Designing a nanobody against a Barstar family protein

One helical glutamate stands out on the target, a Barstar family protein from Erysipelothrix sp., because three residues of the starting nanobody hydrogen-bond to it. All structures here, and all verdicts on binding, are computed rather than measured.

Target sequence: MSKFVYVLNGKVMKSKKQTHIYLKERFDFPDYYGHNLDALFDMLTGYNDSTKLNIVLIYTDDLIINQPEYGEQLIITLMEASLANDKIQLKISPQKSKSII

Starting nanobody: QVQLQESGGGLVQTGGSLRLSCKASGREYSIFFAAWSRQAPGKQREFVASISWRLGSTYYSGSVKGRFTVSRDNAKETVYLQMNDLKPEDSAVYYCAALVLGPDDEDDDYDLYWGRGTQVTVSS

The predicted pose of the binder on its target:
């Protein structure tokens, strides 16, 4: 179906700053991107293309280990963006834990 | 396929309380996150509260913090929203949403599902 799949790697997002640098690059956000969760929400809810945008967040357990509060706030932001914009679909593909090898 | 069903809405007077429930239906499933959002007529949908399974953390919007409590009962596969000290501005359709892994999903992907909503009306 859609070819617009954006894989977000939870291992790379180790701080608020690194998270938004990474997200800006992955989504190719414009230079006025505010580098915060409200800015992310605005960018995603403003997406309006005929093709749905499929966001797949992988290594979600690593994201949460790196940023326990901010990582969960990022997930909430992505959930709310998908609820607000039917062009945005969200999947999460966590590694369940380090003890599962 | 997983379906979410909200219940517990209704009419209540200012200062009253309601408890919303959200049950996932289907065979077996696992929940990663669940959230409550609400939408009043003519307004944008807004985040209310969420609860995570990984950390057990709860998050609240500023407008409800201290008055609402989100909780879960894994044995009953139910997410709750206890709403106390209700105000007319809390009147809205309340939606439950969750990131859920179904028993037949071999990819271990959690997909986002949402319910049809339940109406809460707070009279003055």
């Amino acid at each position: 179906m859609s070819k617009f799949v954006y894989v977000l790697n939870g291992k790379v997002m180790k701080s608020k700053k690194q998270t938004h640098i990474y997200l800006k690059e992955r989504f190719d956000f414009p230079d006025y991107y505010g580098h915060n969760l409200d800015a992310l929400f605005d960018m995603l809810t403003g997406y309006n293309d005929s093709t749905k945008l499929n966001i797949v967040l992988i290594y979600t357990d690593d994201l949460i280990i790196n940023q326990p509060e901010y990582g969960e706030q990022l997930i909430i932001t992505l959930m709310e963006a998908s609820l607000a914009n039917d062009k945005i679909q969200l999947k999460i593909s966590p590694q369940k834990s380090k003890s599962i090898i | 396929q997983v379906q979410l069903q909200e219940s517990g809405g209704g009419l209540v007077q200012t200062g009253g309380s309601l408890r919303l429930s959200c049950k996932a239906s289907g065979r077996e499933y696992s929940i990663f996150f669940a959230a409550w959002s609400r939408q009043a007529p003519g307004k944008q949908r807004e985040f209310v509260a969420s609860i995570s399974w990984r950390l057990g953390s709860t998050y609240y919007s500023g407008s409800v913090k201290g008055r609402f409590t989100v909780s879960r009962d894994n044995a009953k596969e139910t997410v709750y929203l206890q709403m106390n000290d209700l105000k007319p501005e809390d009147s809205a359709v309340y939606y439950c949403a969750a990131l859920v892994l179904g028993p037949d999903d071999e990819d271990d992907d959690y997909d986002l599902y949402w319910g049809r909503g339940t109406q809460v009306t707070v009279s003055s």

Numbering runs sequentially along each chain, not by an antibody scheme. The glutamate is target E72, and its partners are S52, S57 and Y59 in the binder's CDR2 loop. Each trial mutates the baseline, the best design so far, which begins as the starting nanobody.

Trial 1. Q: What does S to T at binder position 52 do? A: It is predicted to be very damaging. S52 hydrogen-bonds to target E72, and with threonine the nanobody cannot be placed reliably on the target. Threonine keeps a hydroxyl, so its extra methyl group may be the difficulty.

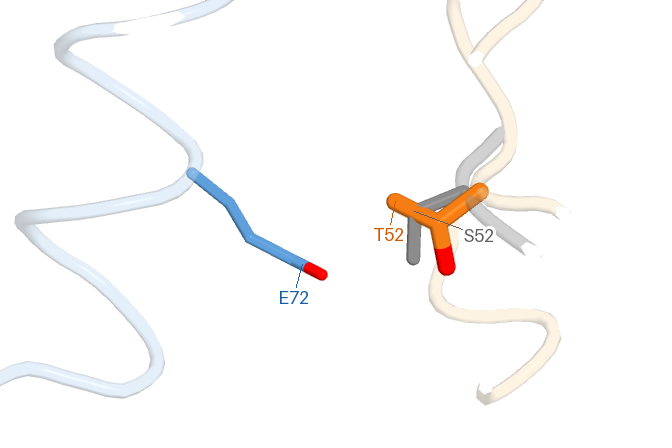
S to T at position 52 is overlaid on the earlier pose near target E72, with the old side chain gray, the new one orange and the target blue. Only one of the repeated predictions is pictured each time, with dashes for its possible hydrogen bonds; only those that persist from model to model count as bonds in the text.

Trial 2. Q: What about F to L at position 32, S to A at 52 and L to I at 101? A: The trio comes out far behind in the prediction. In the baseline, F32 of CDR1 rests against target T60, I64, I92 and P94, while L101 of CDR3 has no lasting contact. Alanine cannot make serine's bond to target E72, but the variant's placement is uncertain and no single mutation can be blamed.

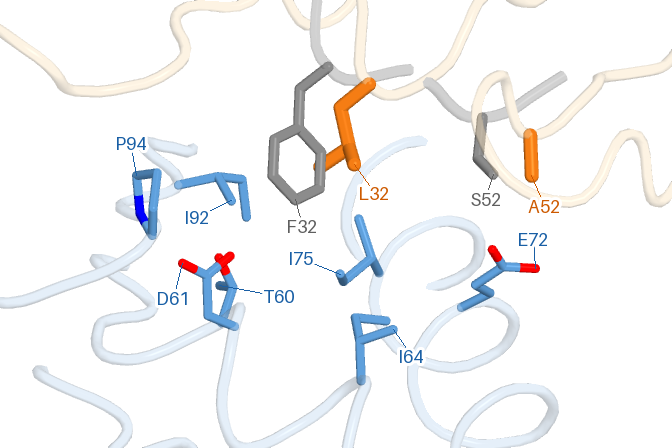
F to L at position 32 and S to A at 52 appear with target T60, I64, E72, I92 and P94.

Trial 3. Q: How does L to K at position 55 fare? A: It is expected to reduce affinity sharply. L55, in CDR2, lies against target I64, P68 and E72, whereas lysine only grazes I64 and E72. Binder S52 also loses its hydrogen bond, and F32 and R54 leave target I64. A positive charge near the glutamate seems a poor substitute for nonpolar packing.

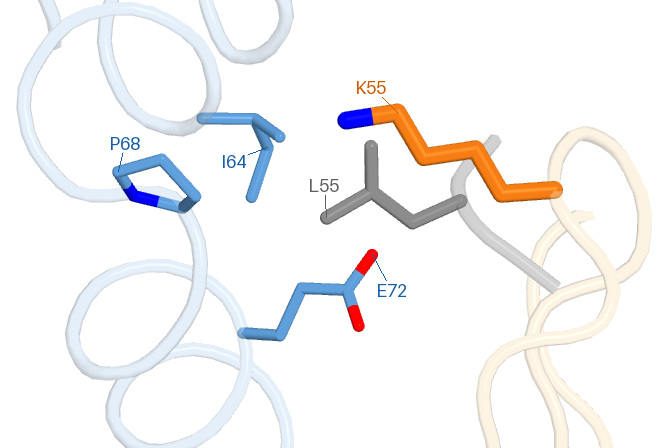
L to K at position 55 is shown with target I64, P68 and E72.

Trial 4. Q: And the opposite charge, L to D at position 55? A: This is a much poorer predicted binder. Aspartate holds none of leucine's contacts. Binder F32 loses target T60 and I64, and F33 loses M79, although R45 reaches L83. With both charges faring badly, leucine's hydrophobic bulk is probably what suits this spot.

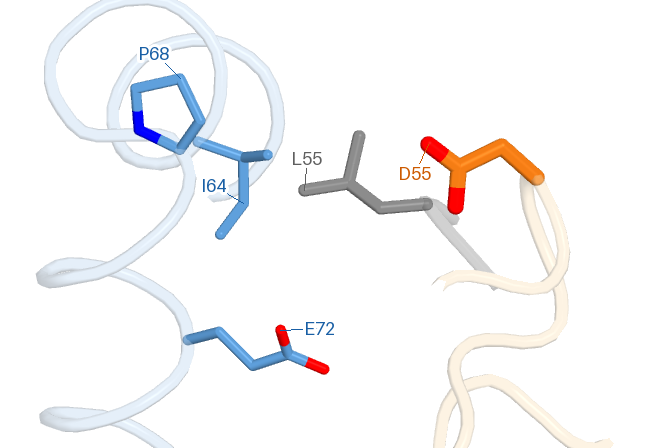
Target I64, P68 and E72 are drawn around L to D at position 55.

Trial 5. Q: What follows from A to R at position 97? A: Binding is predicted to diminish greatly. The small A97, in CDR3, touches target L83, and the arginine variant has no dependable pose. A long, charged side chain plausibly fits badly against that leucine.

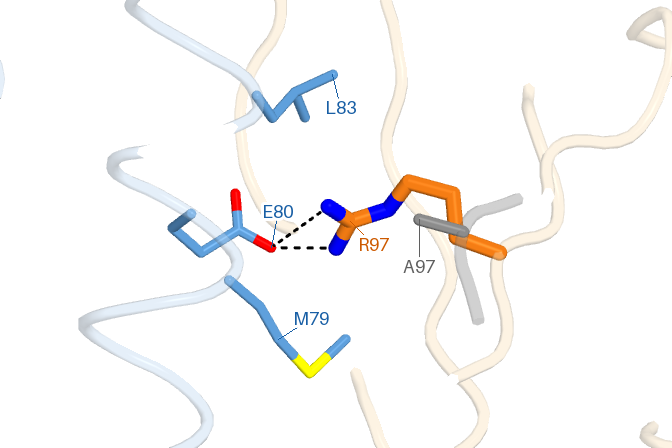
A to R at position 97 appears beside target M79, E80 and L83.

Trial 6. Q: What is the effect of R to F at position 54? A: The mutation is predicted to be severely damaging. R54, in CDR2, forms a salt bridge with target D61 and leans on I64. Phenylalanine retains the I64 contact but cannot pair with a carboxylate, which points to the lost salt bridge as the cause.

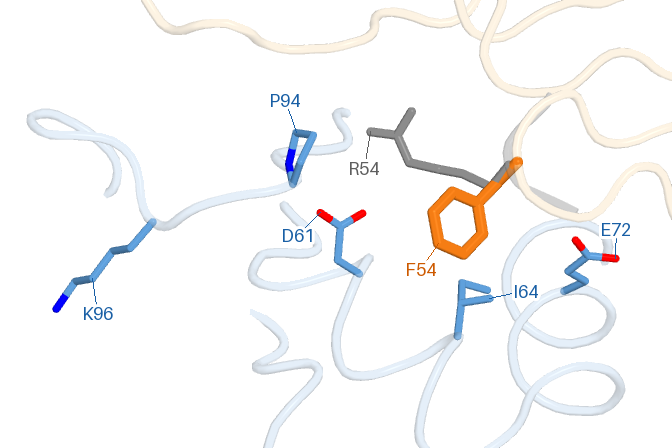
R to F at position 54 is shown with target D61, I64, E72, P94 and K96.

Trial 7. Q: How do R to V at position 54, Y to R at 59 and Y to F at 110 fare together? A: They come out far behind in the prediction, with no trustworthy pose. Baseline Y59 hydrogen-bonds to target E72 and covers Q73 and I76, while Y110 of CDR3 pairs backbone to backbone with target I92. Valine cannot form the salt bridge to target D61, though each mutation's share is unknown.

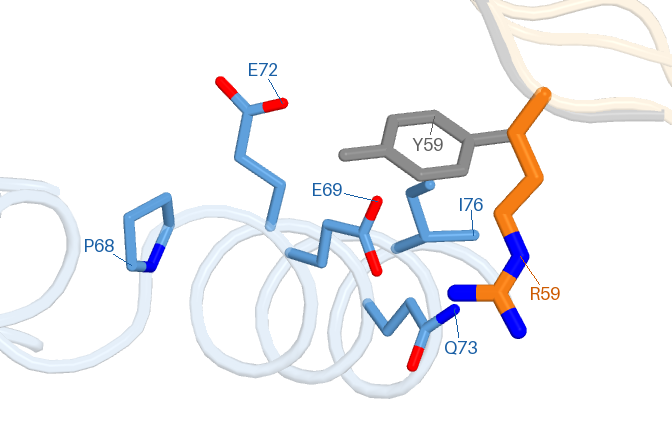
Y to R at position 59 is overlaid on the earlier pose, near target P68, E69, E72, Q73 and I76.

Trial 8. Q: What happens with S to I at position 50? A: It is expected to reduce affinity. In CDR2, serine touches only target I76, while isoleucine also reaches M79, E80 and L83. Other new contacts appear too, but binder F32 leaves target T60 and I64, and R54 loses its salt bridge. Extra bulk may shift the nanobody, trading one side of the site for the other.

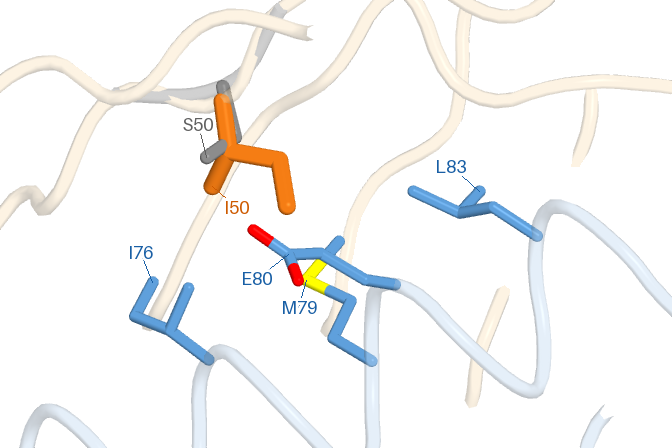
S to I at position 50 appears with target I76, M79, E80 and L83, the old binder overlaid on the new pose.

Trial 9. Q: What does L to I at position 101 do alone? A: It gives a far poorer predicted binder. Neither side chain stays in contact with the target, so local contacts do not explain this. Elsewhere, binder F32 trades target T60 and I64 for I75, and R54 also leaves I64, suggesting an indirect effect through the shape of CDR3.

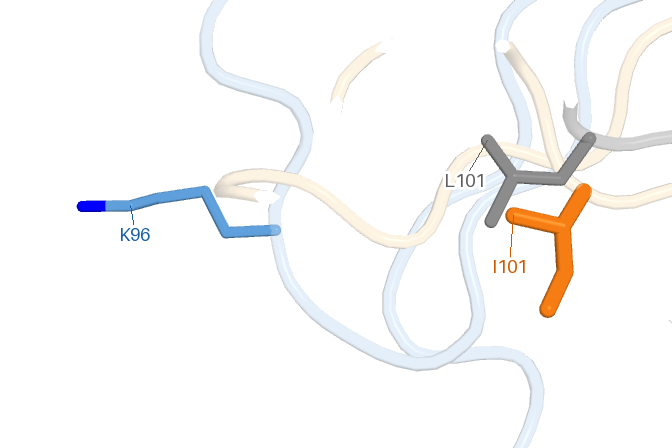
L to I at position 101 is drawn with target K96.

Trial 10. Q: What comes of F to L at position 32, S to N at 52 and Y to T at 110? A: Together they are predicted to diminish binding steeply. Binder F32 and Y110 both lie on target I92 and P94, so the mutations remove two rings from one patch while altering a partner of E72. No reliable pose emerges, and their effects cannot be separated.

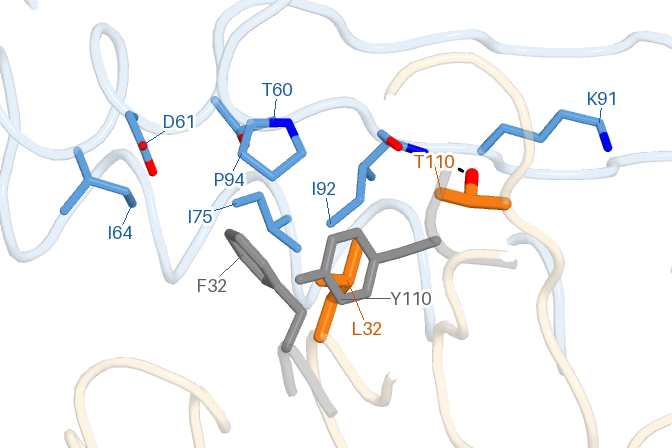
Y to T at position 110 and F to L at 32 appear with target T60, I64, K91, I92 and P94.

Trial 11. Q: What about F to V at position 32, L to H at 101 and D to Y at 109? A: This set is predicted to be highly damaging. Valine offers less packing surface than phenylalanine, and tyrosine replaces a CDR3 aspartate that hydrogen-bonds to target S93. Any of the three could matter, and the complex is too uncertain to show new contacts.

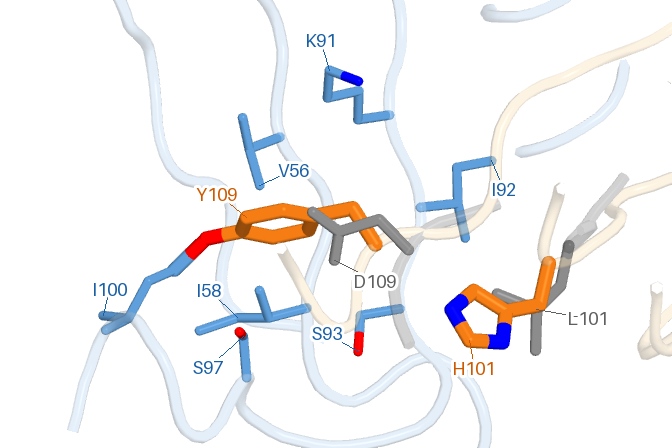
D to Y at position 109 and L to H at 101 are shown with target residues including K91, I92, S93 and S97.

Trial 12. Q: How does F to Y at position 32 fare? A: It is predicted to be advantageous, and becomes the baseline. The ring still rests on target I64, I92 and P94, and the residue now hydrogen-bonds to T60 and D61. Tyrosine appears to suit a nonpolar patch with a polar rim that its hydroxyl can reach.

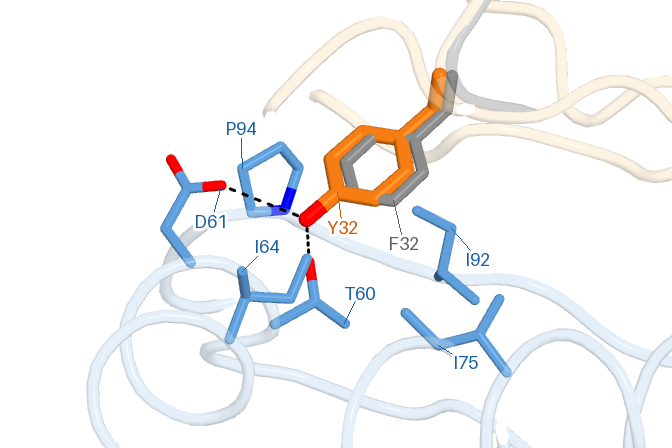
F to Y at position 32 is shown among target T60, D61, I64, I75, I92 and P94.

Trial 13. Q: With binder Y32 in place, what does S to T at position 52 do? A: It is expected to reduce affinity greatly. Serine's hydrogen bond to target E72 dwindles to a glancing touch. Binder Y32 also loses target D61 and I64, and F33 loses E72. As in trial 1, there seems to be little room for a branched side chain.

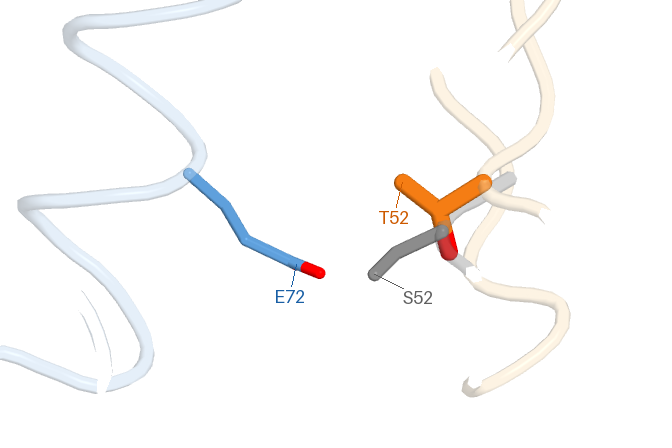
S to T at position 52 appears beside target E72.

Trial 14. Q: What is the effect of D to P at position 107? A: It is predicted to be tolerated, leaving binding about the same, and is not carried forward. D107, in CDR3, merely brushes target K98 and S99, and proline makes no persistent contact. The aspartate probably contributes little at this edge.

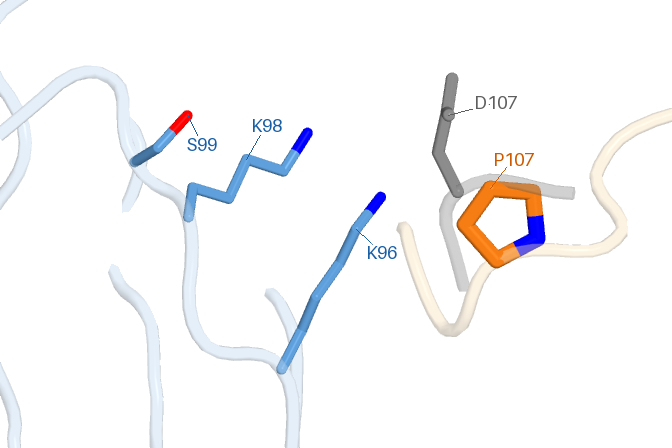
D to P at position 107 is drawn with target K96, K98 and S99.

Trial 15. Q: What happens with F to I at position 33, D to N at 107 and D to Y at 111? A: The variant comes out ahead in the prediction, and all three mutations join the baseline. In CDR1, I33 keeps phenylalanine's hydrophobic contacts with target I75, I76 and M79 but drops E72. N107 only skims target K96 through S99. Y111 lies against target K91, whose salt bridge passes from binder D111 to D109, and binder Y59 gains target E69. No mutation can be credited separately.

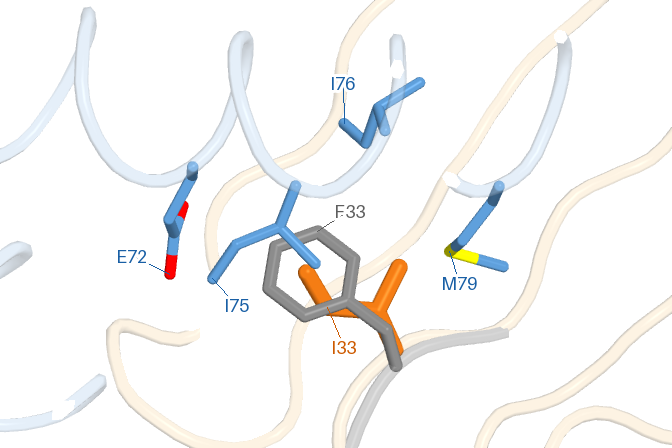
F to I at position 33 is shown with target E72, I75, I76 and M79.

Trial 16. Q: What follows from L to I at position 112? A: The result is a much poorer predicted binder. This CDR3 residue keeps target M79 but exchanges L83 for L90, while binder Y32 loses both hydrogen bonds and its contact with target I64. Branching closer to the backbone may change how the whole nanobody sits.

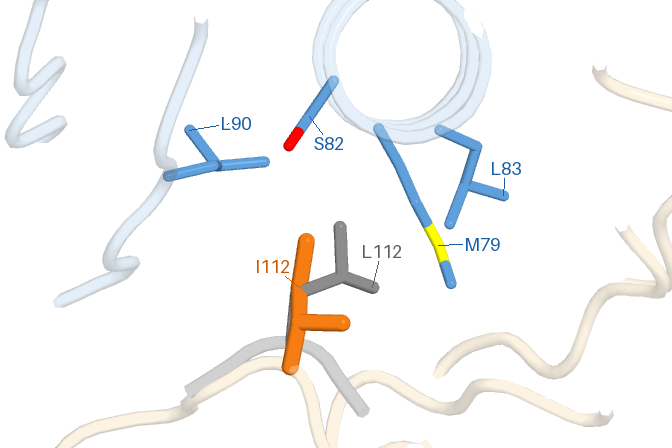
L to I at position 112 appears with target M79, S82, L83 and L90.

Trial 17. Q: How do R to S at position 54, L to G at 55 and S to N at 57 fare? A: They are predicted to diminish binding. S54 and G55 give up the salt bridge to target D61 and the packing around I64 and P68. Binder positions 57 and 59 both lose their hydrogen bonds to target E72, though I33 now touches it. CDR2 seems to loosen through the combined losses.

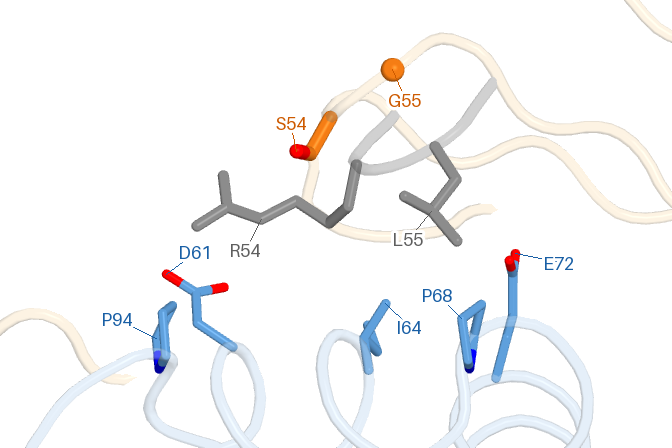
R to S at position 54 and L to G at 55 are drawn with target D61, I64, P68, E72 and P94.

Trial 18. Q: What about L to I at position 55, L to Y at 99 and L to T at 112? A: A large reduction in affinity is expected. In the baseline, binder L99 contacts target M79 and I92, L112 contacts M79 and L83, and L55 covers I64, P68 and E72. Changes in shape and polarity may spoil this packing, but the variant has no credible pose to show how.

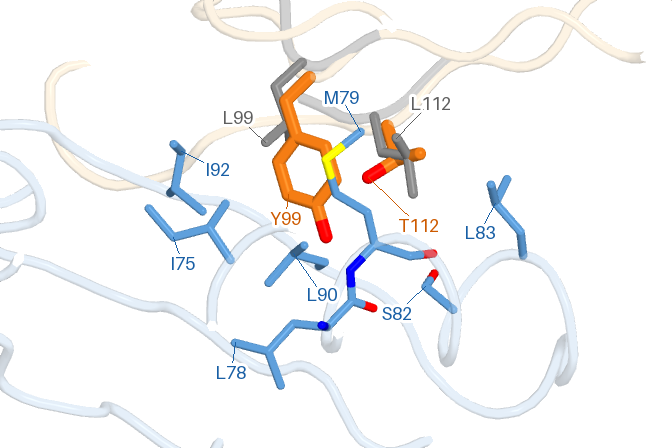
L to Y at position 99 and L to T at 112 are overlaid on the earlier pose, near target M79, L83, L90 and I92.

The best design comes from trial 15 and is a far better predicted binder than the start. It carries F to Y at position 32, F to I at 33, D to N at 107 and D to Y at 111, and its interface is modelled with confidence.

Final nanobody: QVQLQESGGGLVQTGGSLRLSCKASGREYSIYIAAWSRQAPGKQREFVASISWRLGSTYYSGSVKGRFTVSRDNAKETVYLQMNDLKPEDSAVYYCAALVLGPDDENDDYYLYWGRGTQVTVSS

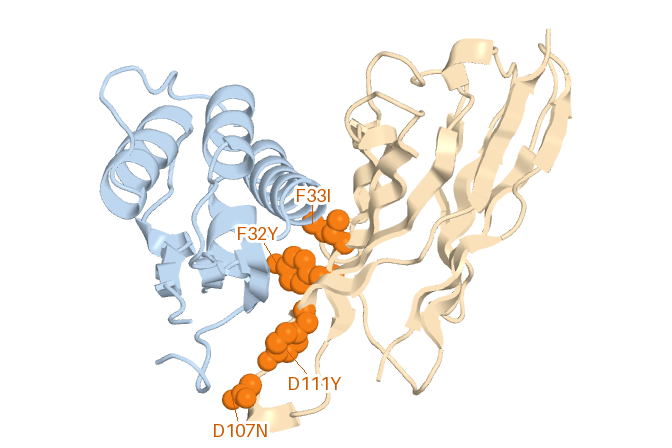
The final complex shows the target in pale blue and the binder in pale orange, with side chains that differ from the start as orange spheres.

For this target, the predictions favor precise polar contacts around a hydrophobic center. Target E72 takes hydroxyls from binder S52, S57 and Y59, with serine preferred over threonine at 52. Target D61 takes a salt bridge from R54 and a hydrogen bond from Y32, whose ring joins L55 on target I64.

On the target helix bearing I75, I76, M79 and L83, the favored design places the largely nonpolar I33, F47, L99, L112 and W114, while positions 50 and 97 stay small. Along the target's K91 to S93 strand, it supplies a carboxylate at 109, backbone pairing and a ring at 110, and another ring at 111.

The predictions argue against charge at binder position 55, losing the arginine at 54, and bulky residues at 50 or 97. They also disfavor isoleucine for leucine at 101 and 112, seemingly mild swaps that disturb modelled contacts elsewhere in the interface.